Side-chain replacements in a nanobody directed at a bacterial ABM domain-containing protein

Target, the ABM domain-containing protein: MHARATFTQVQPDKLDEAIRIYHDSIVPAAKQQRGFKNLLLLTDRTSGKCITISTWETEADLKANEDSGYYKQQLDKLAPYLSGSATRDIYEVSEAVMAMQ

Starting nanobody, numbered sequentially along the chain: QVQLVESGGGLVQAGGSLRLSCVVSGSTADILASGWYRQAPGKQRELVAAISESGYIAYVDSVKGRFTISKDNAKKTVYLQMNSLKPEDTADYFCNLLLYGDNWTEVWGQGTQVTVSS

All structures and outcomes here reflect how a computer model sees the interface, and none comes from a laboratory measurement.

Step 1. Asp30Met/Tyr100Thr replaces a CDR1 aspartate that forms a salt bridge with target Lys72 and a CDR3 tyrosine that lies against Tyr71, Lys72 and Leu75 of a target helix. Carrying these replacements, the binder is predicted to bind far worse than the baseline, here the starting design. Met30 makes no stable contact, and Thr100 only grazes target Lys72. Losing a charge pair and a broad aromatic surface together probably explains the decline.

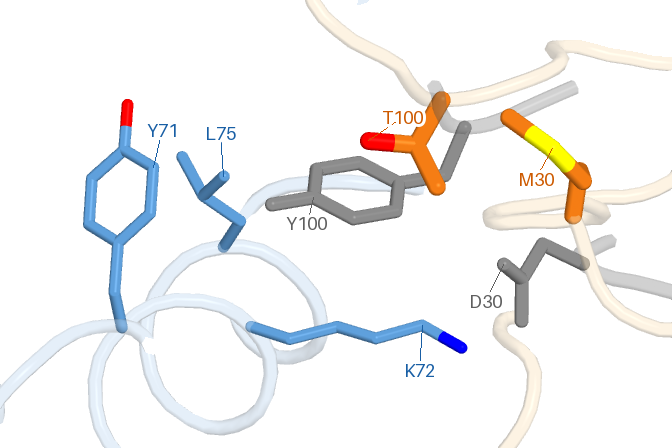
Asp30Met/Tyr100Thr beside target Tyr71, Lys72 and Leu75, with old side chains gray, new ones orange and target residues blue. These views use one predicted model apiece and draw its polar contacts as dashes; the description keeps to bonds found in a majority of the models.

Step 2. In Ser52Met/Glu106Ser, the original CDR2 serine hydrogen-bonds to target Asp76 and rests against Pro80, while the CDR3 glutamate bonds to the backbone of target Gly84. The computed result is a large loss in binding relative to the baseline. No reliable pose emerges. Methionine lacks serine's hydroxyl and may crowd the helix, and Ser106 may be too short to reach the target backbone.

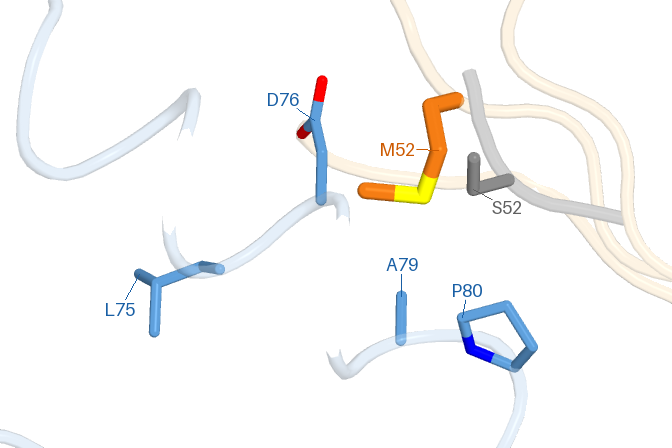
Ser52Met near target Leu75, Asp76, Ala79 and Pro80.

Step 3. Ile57Gln/Ala58Leu alters two CDR2 residues, of which isoleucine only skims target Pro80 and Tyr81 and alanine sits against both. The variant is expected to bind about as well as the baseline, which is retained. Gln57 stays peripheral, and Leu58 keeps alanine's contacts while also reaching target Lys14. This edge seems to have room for a larger side chain without rewarding it.

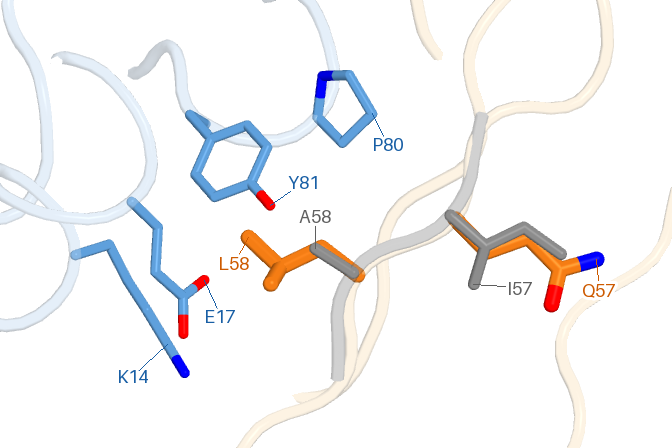
Ile57Gln/Ala58Leu near target Lys14, Glu17, Pro80 and Tyr81.

Step 4. Ser52Gly/Tyr56Trp removes the hydroxyl bonded to target Asp76 and enlarges a CDR2 ring that covers target Asp76, Lys77 and Pro80. The predicted effect on binding, judged against the baseline, is a large reduction. The binder cannot be placed with confidence. The missing hydrogen bond, the bulkier ring or both could be responsible.

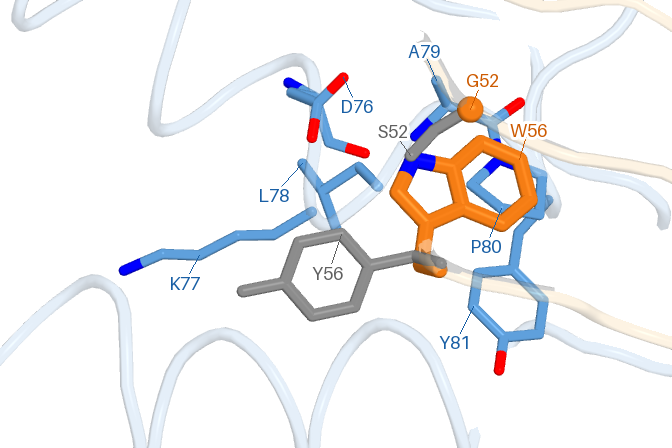
Ser52Gly/Tyr56Trp, superposed on the baseline pose, with target Asp76 through Tyr81.

Step 5. Ser52Met/Ile57Ala changes the serine facing target Asp76 and Pro80 and shortens the isoleucine at the fringe of target Pro80 and Tyr81. With this pair, modelled binding is far worse than for the baseline. The binding mode is again uncertain. Because Ile57 makes so little contact, suspicion falls on binder position 52, although the replacement there is not tested alone.

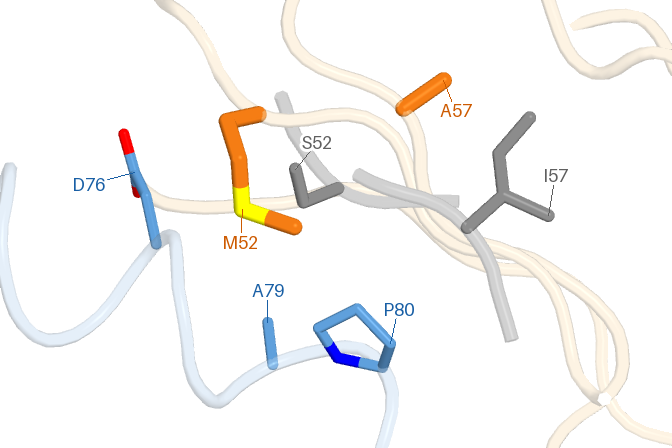
Ser52Met/Ile57Ala near target Asp76, Ala79 and Pro80.

Step 6. Tyr56Asp/Glu106Asp replaces the ring over target Asp76, Lys77 and Pro80 and shortens the side chain bonded to target Gly84. The prediction is a large loss in binding relative to the baseline. The model settles on no dependable arrangement. A carboxylate at binder position 56 would plausibly repel target Asp76, and Asp106 may fall short of the target loop.

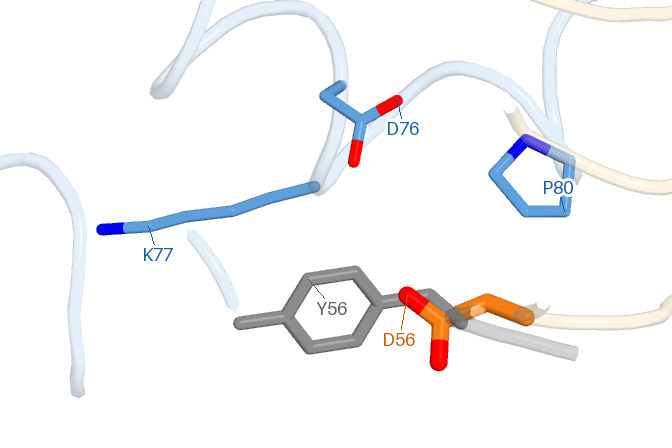
Tyr56Asp near target Asp76, Lys77 and Pro80.

Step 7. Asn103Asp/Trp104Phe lies in CDR3. The asparagine brushes target Ala86 and Thr87, while the tryptophan contacts target Thr8, Leu75, Leu82 and Ala86 and pairs with Ala86 backbone to backbone. The variant is predicted to bind about as well as the baseline and is not adopted. Asp103 remains marginal, and Phe104 keeps the backbone bond and the packing on target Leu75 and Ala86. Binder Leu32 gains contact with target Asp76, and binder Gly101 a backbone bond to target Arg88. The full indole appears dispensable.

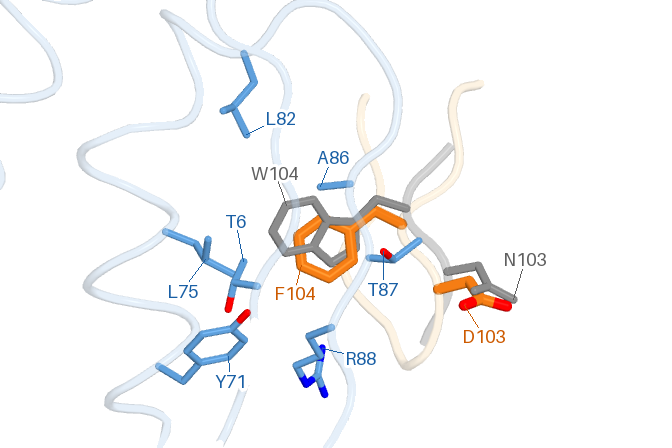
Asn103Asp/Trp104Phe near target Leu75, Leu82, Ala86, Thr87 and Arg88.

Step 8. Leu98Asp/Tyr100Ser replaces a CDR3 leucine that meets target Leu82 and the tyrosine on target Tyr71, Lys72 and Leu75. The computed effect on binding is a large reduction from the baseline. No trustworthy pose is found. Small polar side chains probably cover these largely nonpolar patches poorly, and burying a charge against leucine would be costly.

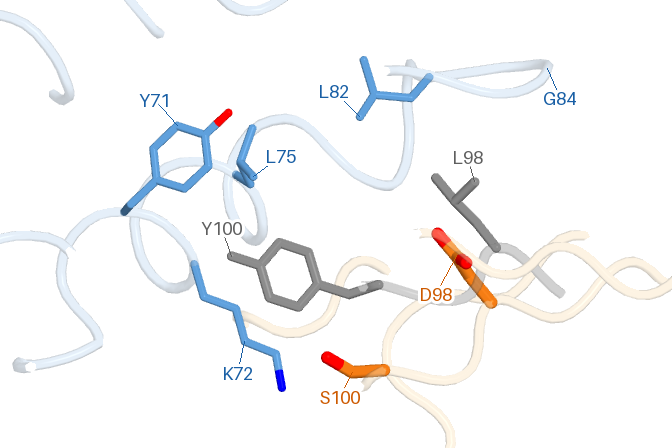
Leu98Asp/Tyr100Ser, superposed on the baseline pose, with target Tyr71, Lys72, Leu75, Leu82 and Gly84.

Step 9. Ala50Val/Asn103Asp enlarges a CDR2 alanine resting on target Pro80 and changes the asparagine near target Ala86 and Thr87. So altered, the binder is expected to bind far worse than the baseline. Val50 still touches the proline and Asp103 stays marginal, but binder Ala33, Leu47 and Ala58 lose their packing on target Ala79, Gln11 and Tyr81, respectively. Since Asp103 is tolerated in the step 7 pair, one possibility is that the branched valine pushes the surfaces apart.

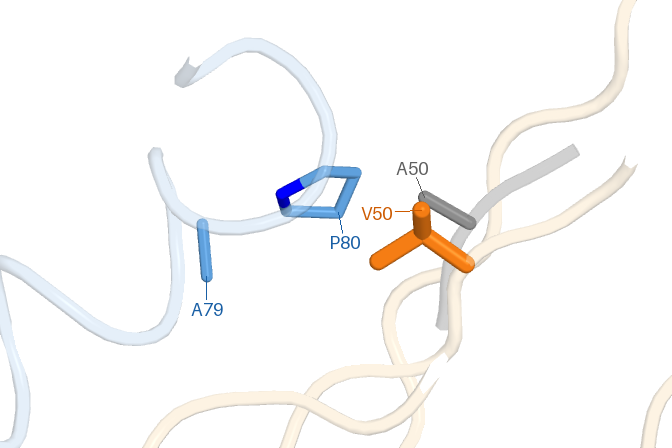
Ala50Val near target Ala79 and Pro80.

Step 10. Leu32Val/Ser52Asn shortens a CDR1 leucine lying on target Leu75 and Ala79 and replaces the serine bonded to target Asp76. The modelled result is a large loss in binding relative to the baseline. The pose is unresolved. Valine may not reach the helix, and asparagine, though a hydrogen-bond donor, may not fit serine's space.

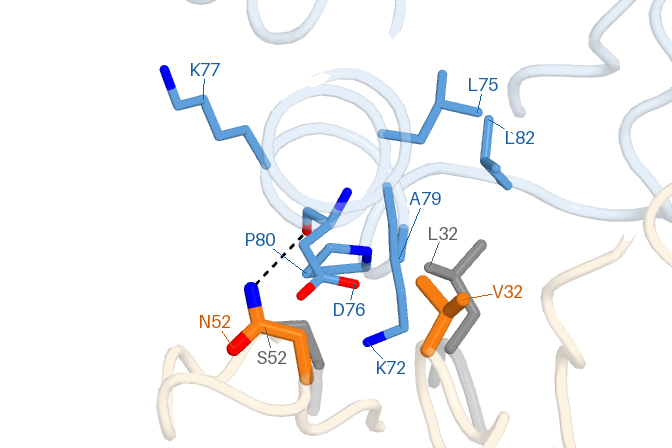
Leu32Val/Ser52Asn near target Lys72, Leu75, Asp76, Ala79 and Pro80.

Step 11. Tyr56Asn/Trp104Met replaces the ring over target Asp76, Lys77 and Pro80 and the indole among target Thr8, Leu75, Leu82 and Ala86. The variant is predicted to bind more avidly than the baseline and becomes the new baseline. Asn56 hydrogen-bonds to target Asp76 and still touches Pro80. Met104 keeps the backbone pairing and the packing on target Leu75 and Ala86, while binder Leu32 and Asn103 gain contact with target Asp76 and Thr87, respectively. A neutral donor beside the aspartate and a flexible nonpolar chain beside the strand may both help.

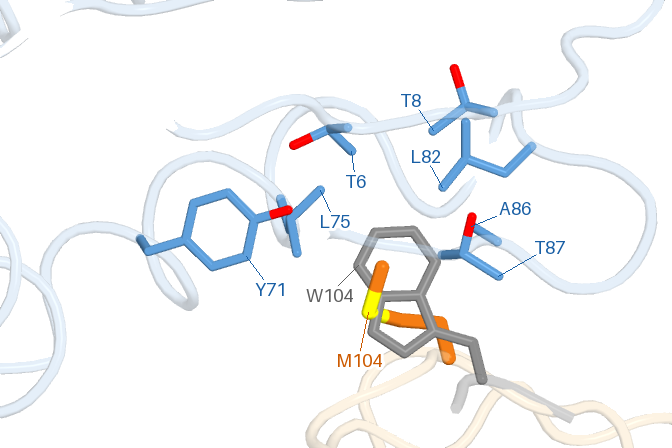
Trp104Met near target Thr8, Leu75, Leu82 and Ala86.

Step 12. Glu53Gln/Tyr59Trp changes two CDR2 residues. In the new baseline, the glutamate forms a salt bridge with target Lys72 and a backbone bond to target Asp76, whose like charge lies nearby. The tyrosine makes a backbone bond to target Lys14. The predicted effect on binding is a reduction. Both backbone bonds persist, but Gln53 offers target Lys72 only a hydrogen bond. The salt bridge may be worth more than the repulsion relieved, though Trp59 could also contribute.

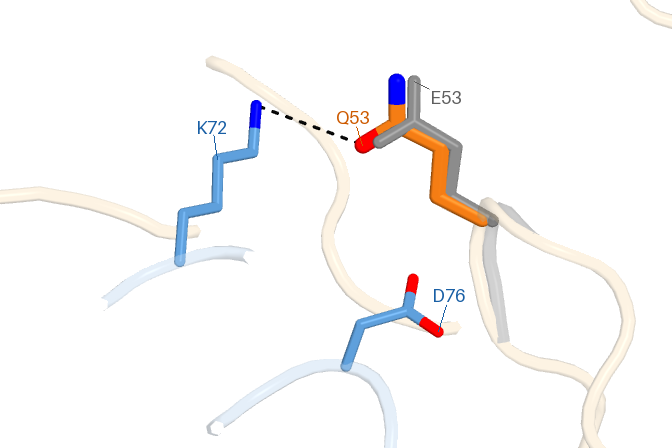
Glu53Gln near target Lys72 and Asp76.

Step 13. Asn56Ser/Tyr59Arg replaces the amide bonded to target Asp76 and the residue whose backbone meets target Lys14. Carrying these replacements, the binder is expected to bind worse than the baseline. Arg59 preserves the backbone bond, whereas Ser56 loses the bond to the aspartate and makes only glancing contact with target Pro80. Serine is probably too short, and arginine near a lysine may add a penalty.

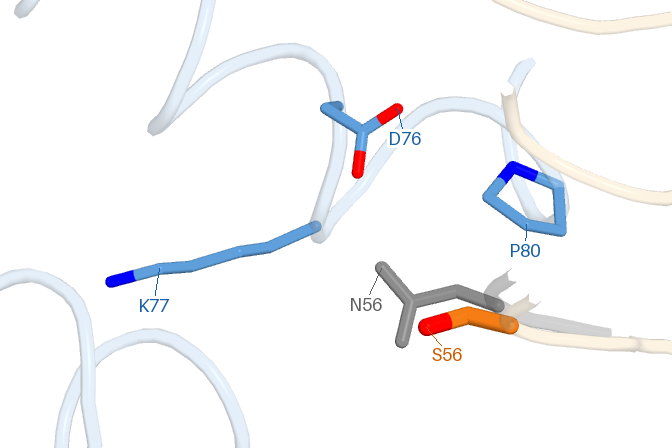
Asn56Ser near target Asp76, Lys77 and Pro80.

Step 14. Leu98Tyr/Glu106His replaces the leucine against target Leu82 and the glutamate bonded to target Gly84. The computed result is a gain in binding over the baseline, and both replacements are carried forward. Tyr98 retains the packing and adds hydrogen bonds to the backbone of target Gly84 and Ala86, while His106 bonds to the backbone of target Leu82. Binder Leu47 and Thr105 gain bonds to target Gln11 and Ser85, respectively, although binder Asn56 and Asn103 lose their packing. Together, the new rings seem to satisfy the loop's exposed backbone more fully.

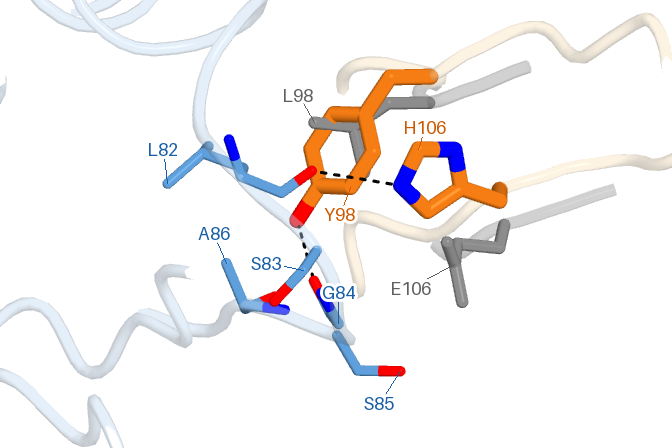
Leu98Tyr/Glu106His beside target Leu82 through Ala86.

Step 15. Ser54Asp/Ile57Gln replaces a CDR2 serine that bonds to target Asp76 through both side chain and backbone, along with the peripheral isoleucine. The variant is predicted to bind far less avidly than the baseline. Gln57 remains at the margin. Asp54 keeps the backbone bond but exchanges the hydroxyl's bond for close contact between two carboxylates, a likely source of repulsion.

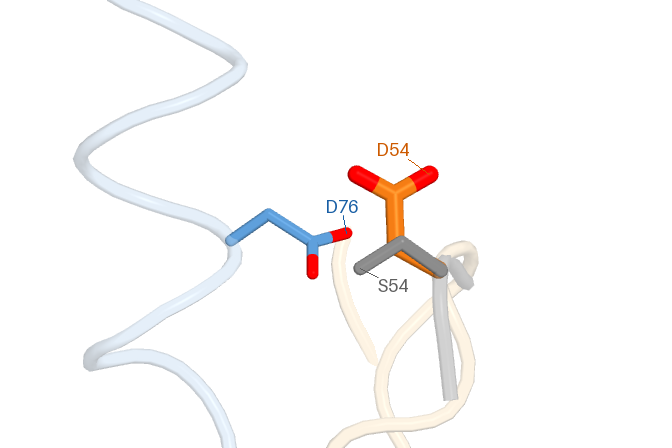
Ser54Asp beside target Asp76.

Step 16. Leu32Pro/Asp102Val replaces the leucine now resting on target Lys72 and Leu75 and a CDR3 aspartate that skirts target Ala86, Thr87 and Arg88. The modelled effect on binding is a large reduction from the baseline. Pro32 has no persistent contact, and Val102 only brushes target Arg88. Despite some new CDR3 packing, binder Asp30 loses its salt bridge, Ala33 its contact with target Ala79, and Leu47 its bond to target Gln11. Proline may distort CDR1.

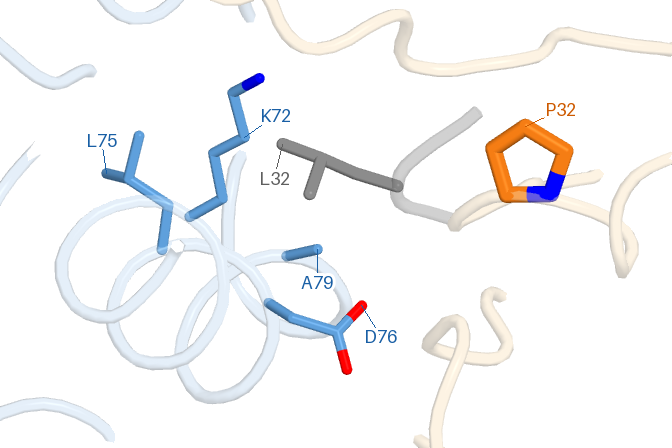
Leu32Pro near target Lys72, Leu75, Asp76 and Ala79.

Step 17. Tyr59Ser/Tyr100Gln removes the ring of the residue backbone-bonded to target Lys14 and the ring covering target Tyr71, Lys72 and Leu75. The resulting binder is expected to bind far worse than the baseline. Its placement is uncertain. As with threonine and serine at binder position 100, the loss of aromatic packing is a plausible cause, although each comes with a second replacement.

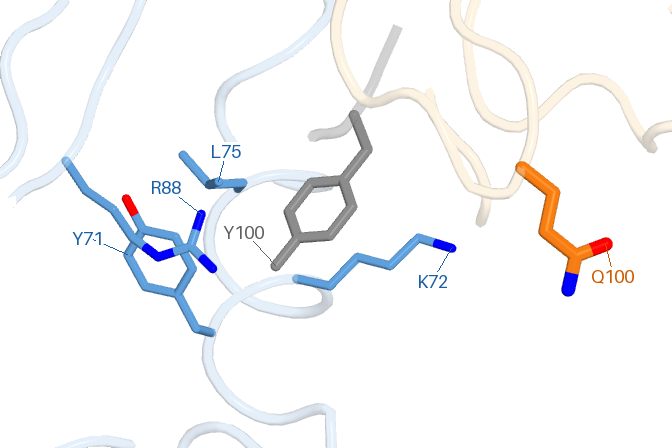
Tyr100Gln, superposed on the baseline pose, with target Tyr71, Lys72, Leu75 and Arg88.

Step 18. Asn56Gln/Asp102Phe lengthens the amide bonded to target Asp76 and replaces the aspartate at the edge of target Arg88. The prediction is a large loss in binding relative to the baseline. Phe102 lies against the arginine and makes a backbone bond to it, but Gln56 no longer bonds to target Asp76. Binder Leu47 and Thr105 also lose their hydrogen bonds. The added packing apparently does not make up for these polar contacts.

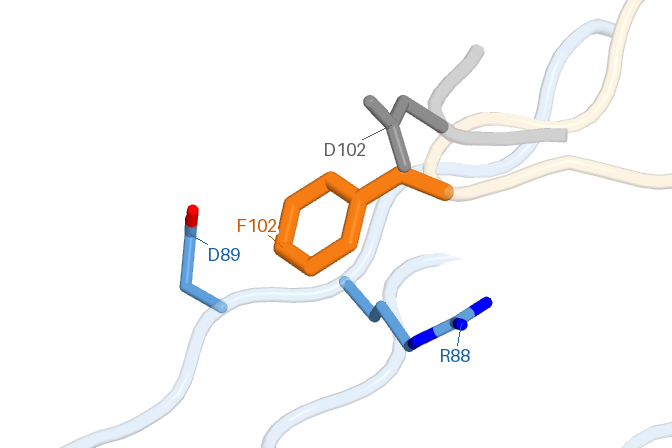
Asp102Phe near target Arg88 and Asp89.

The best design is that of step 14, carrying Tyr56Asn/Leu98Tyr/Trp104Met/Glu106His. It is predicted to bind far better than the starting nanobody, with a confidently modelled interface.

Final sequence: QVQLVESGGGLVQAGGSLRLSCVVSGSTADILASGWYRQAPGKQRELVAAISESGNIAYVDSVKGRFTISKDNAKKTVYLQMNSLKPEDTADYFCNLYLYGDNMTHVWGQGTQVTVSS

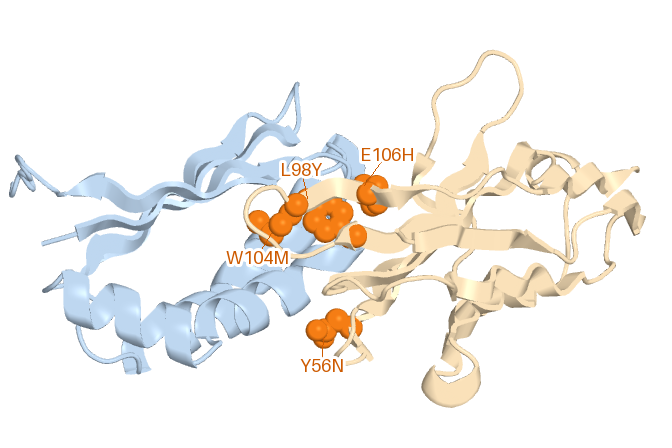
The final complex, with the target pale blue, the binder pale orange and side chains that differ from the start as orange spheres.

Because replacements come in pairs, preferences at single positions are inferences. Around target Asp76, the predictions favor compact, neutral hydrogen-bond donors: binder Ser52, Ser54 and Asn56. Along the same helix, they favor an acidic partner for target Lys72, supplied by binder Asp30, with Glu53 retained nearby. Target Tyr71 and Leu75 suit aromatic and aliphatic cover from binder Tyr100 and Leu32, while target Ala79 and Pro80 sit against the small binder Ala33 and Ala50.

At the target's Leu82 to Ala86 segment, the predictions favor side chains that hydrogen-bond to exposed backbone, as binder Tyr98 and His106 do. They also favor a nonpolar residue at binder position 104, such as methionine, that preserves the backbone pairing with target Ala86. Binder positions 57, 58 and 103 appear more permissive. The predictions argue against acidic side chains at binder positions 54, 56 and 98, shortening or lengthening Asn56, enlarging Ala50, shortening Leu32 or making it proline, and giving up Ser52 or the ring of Tyr100.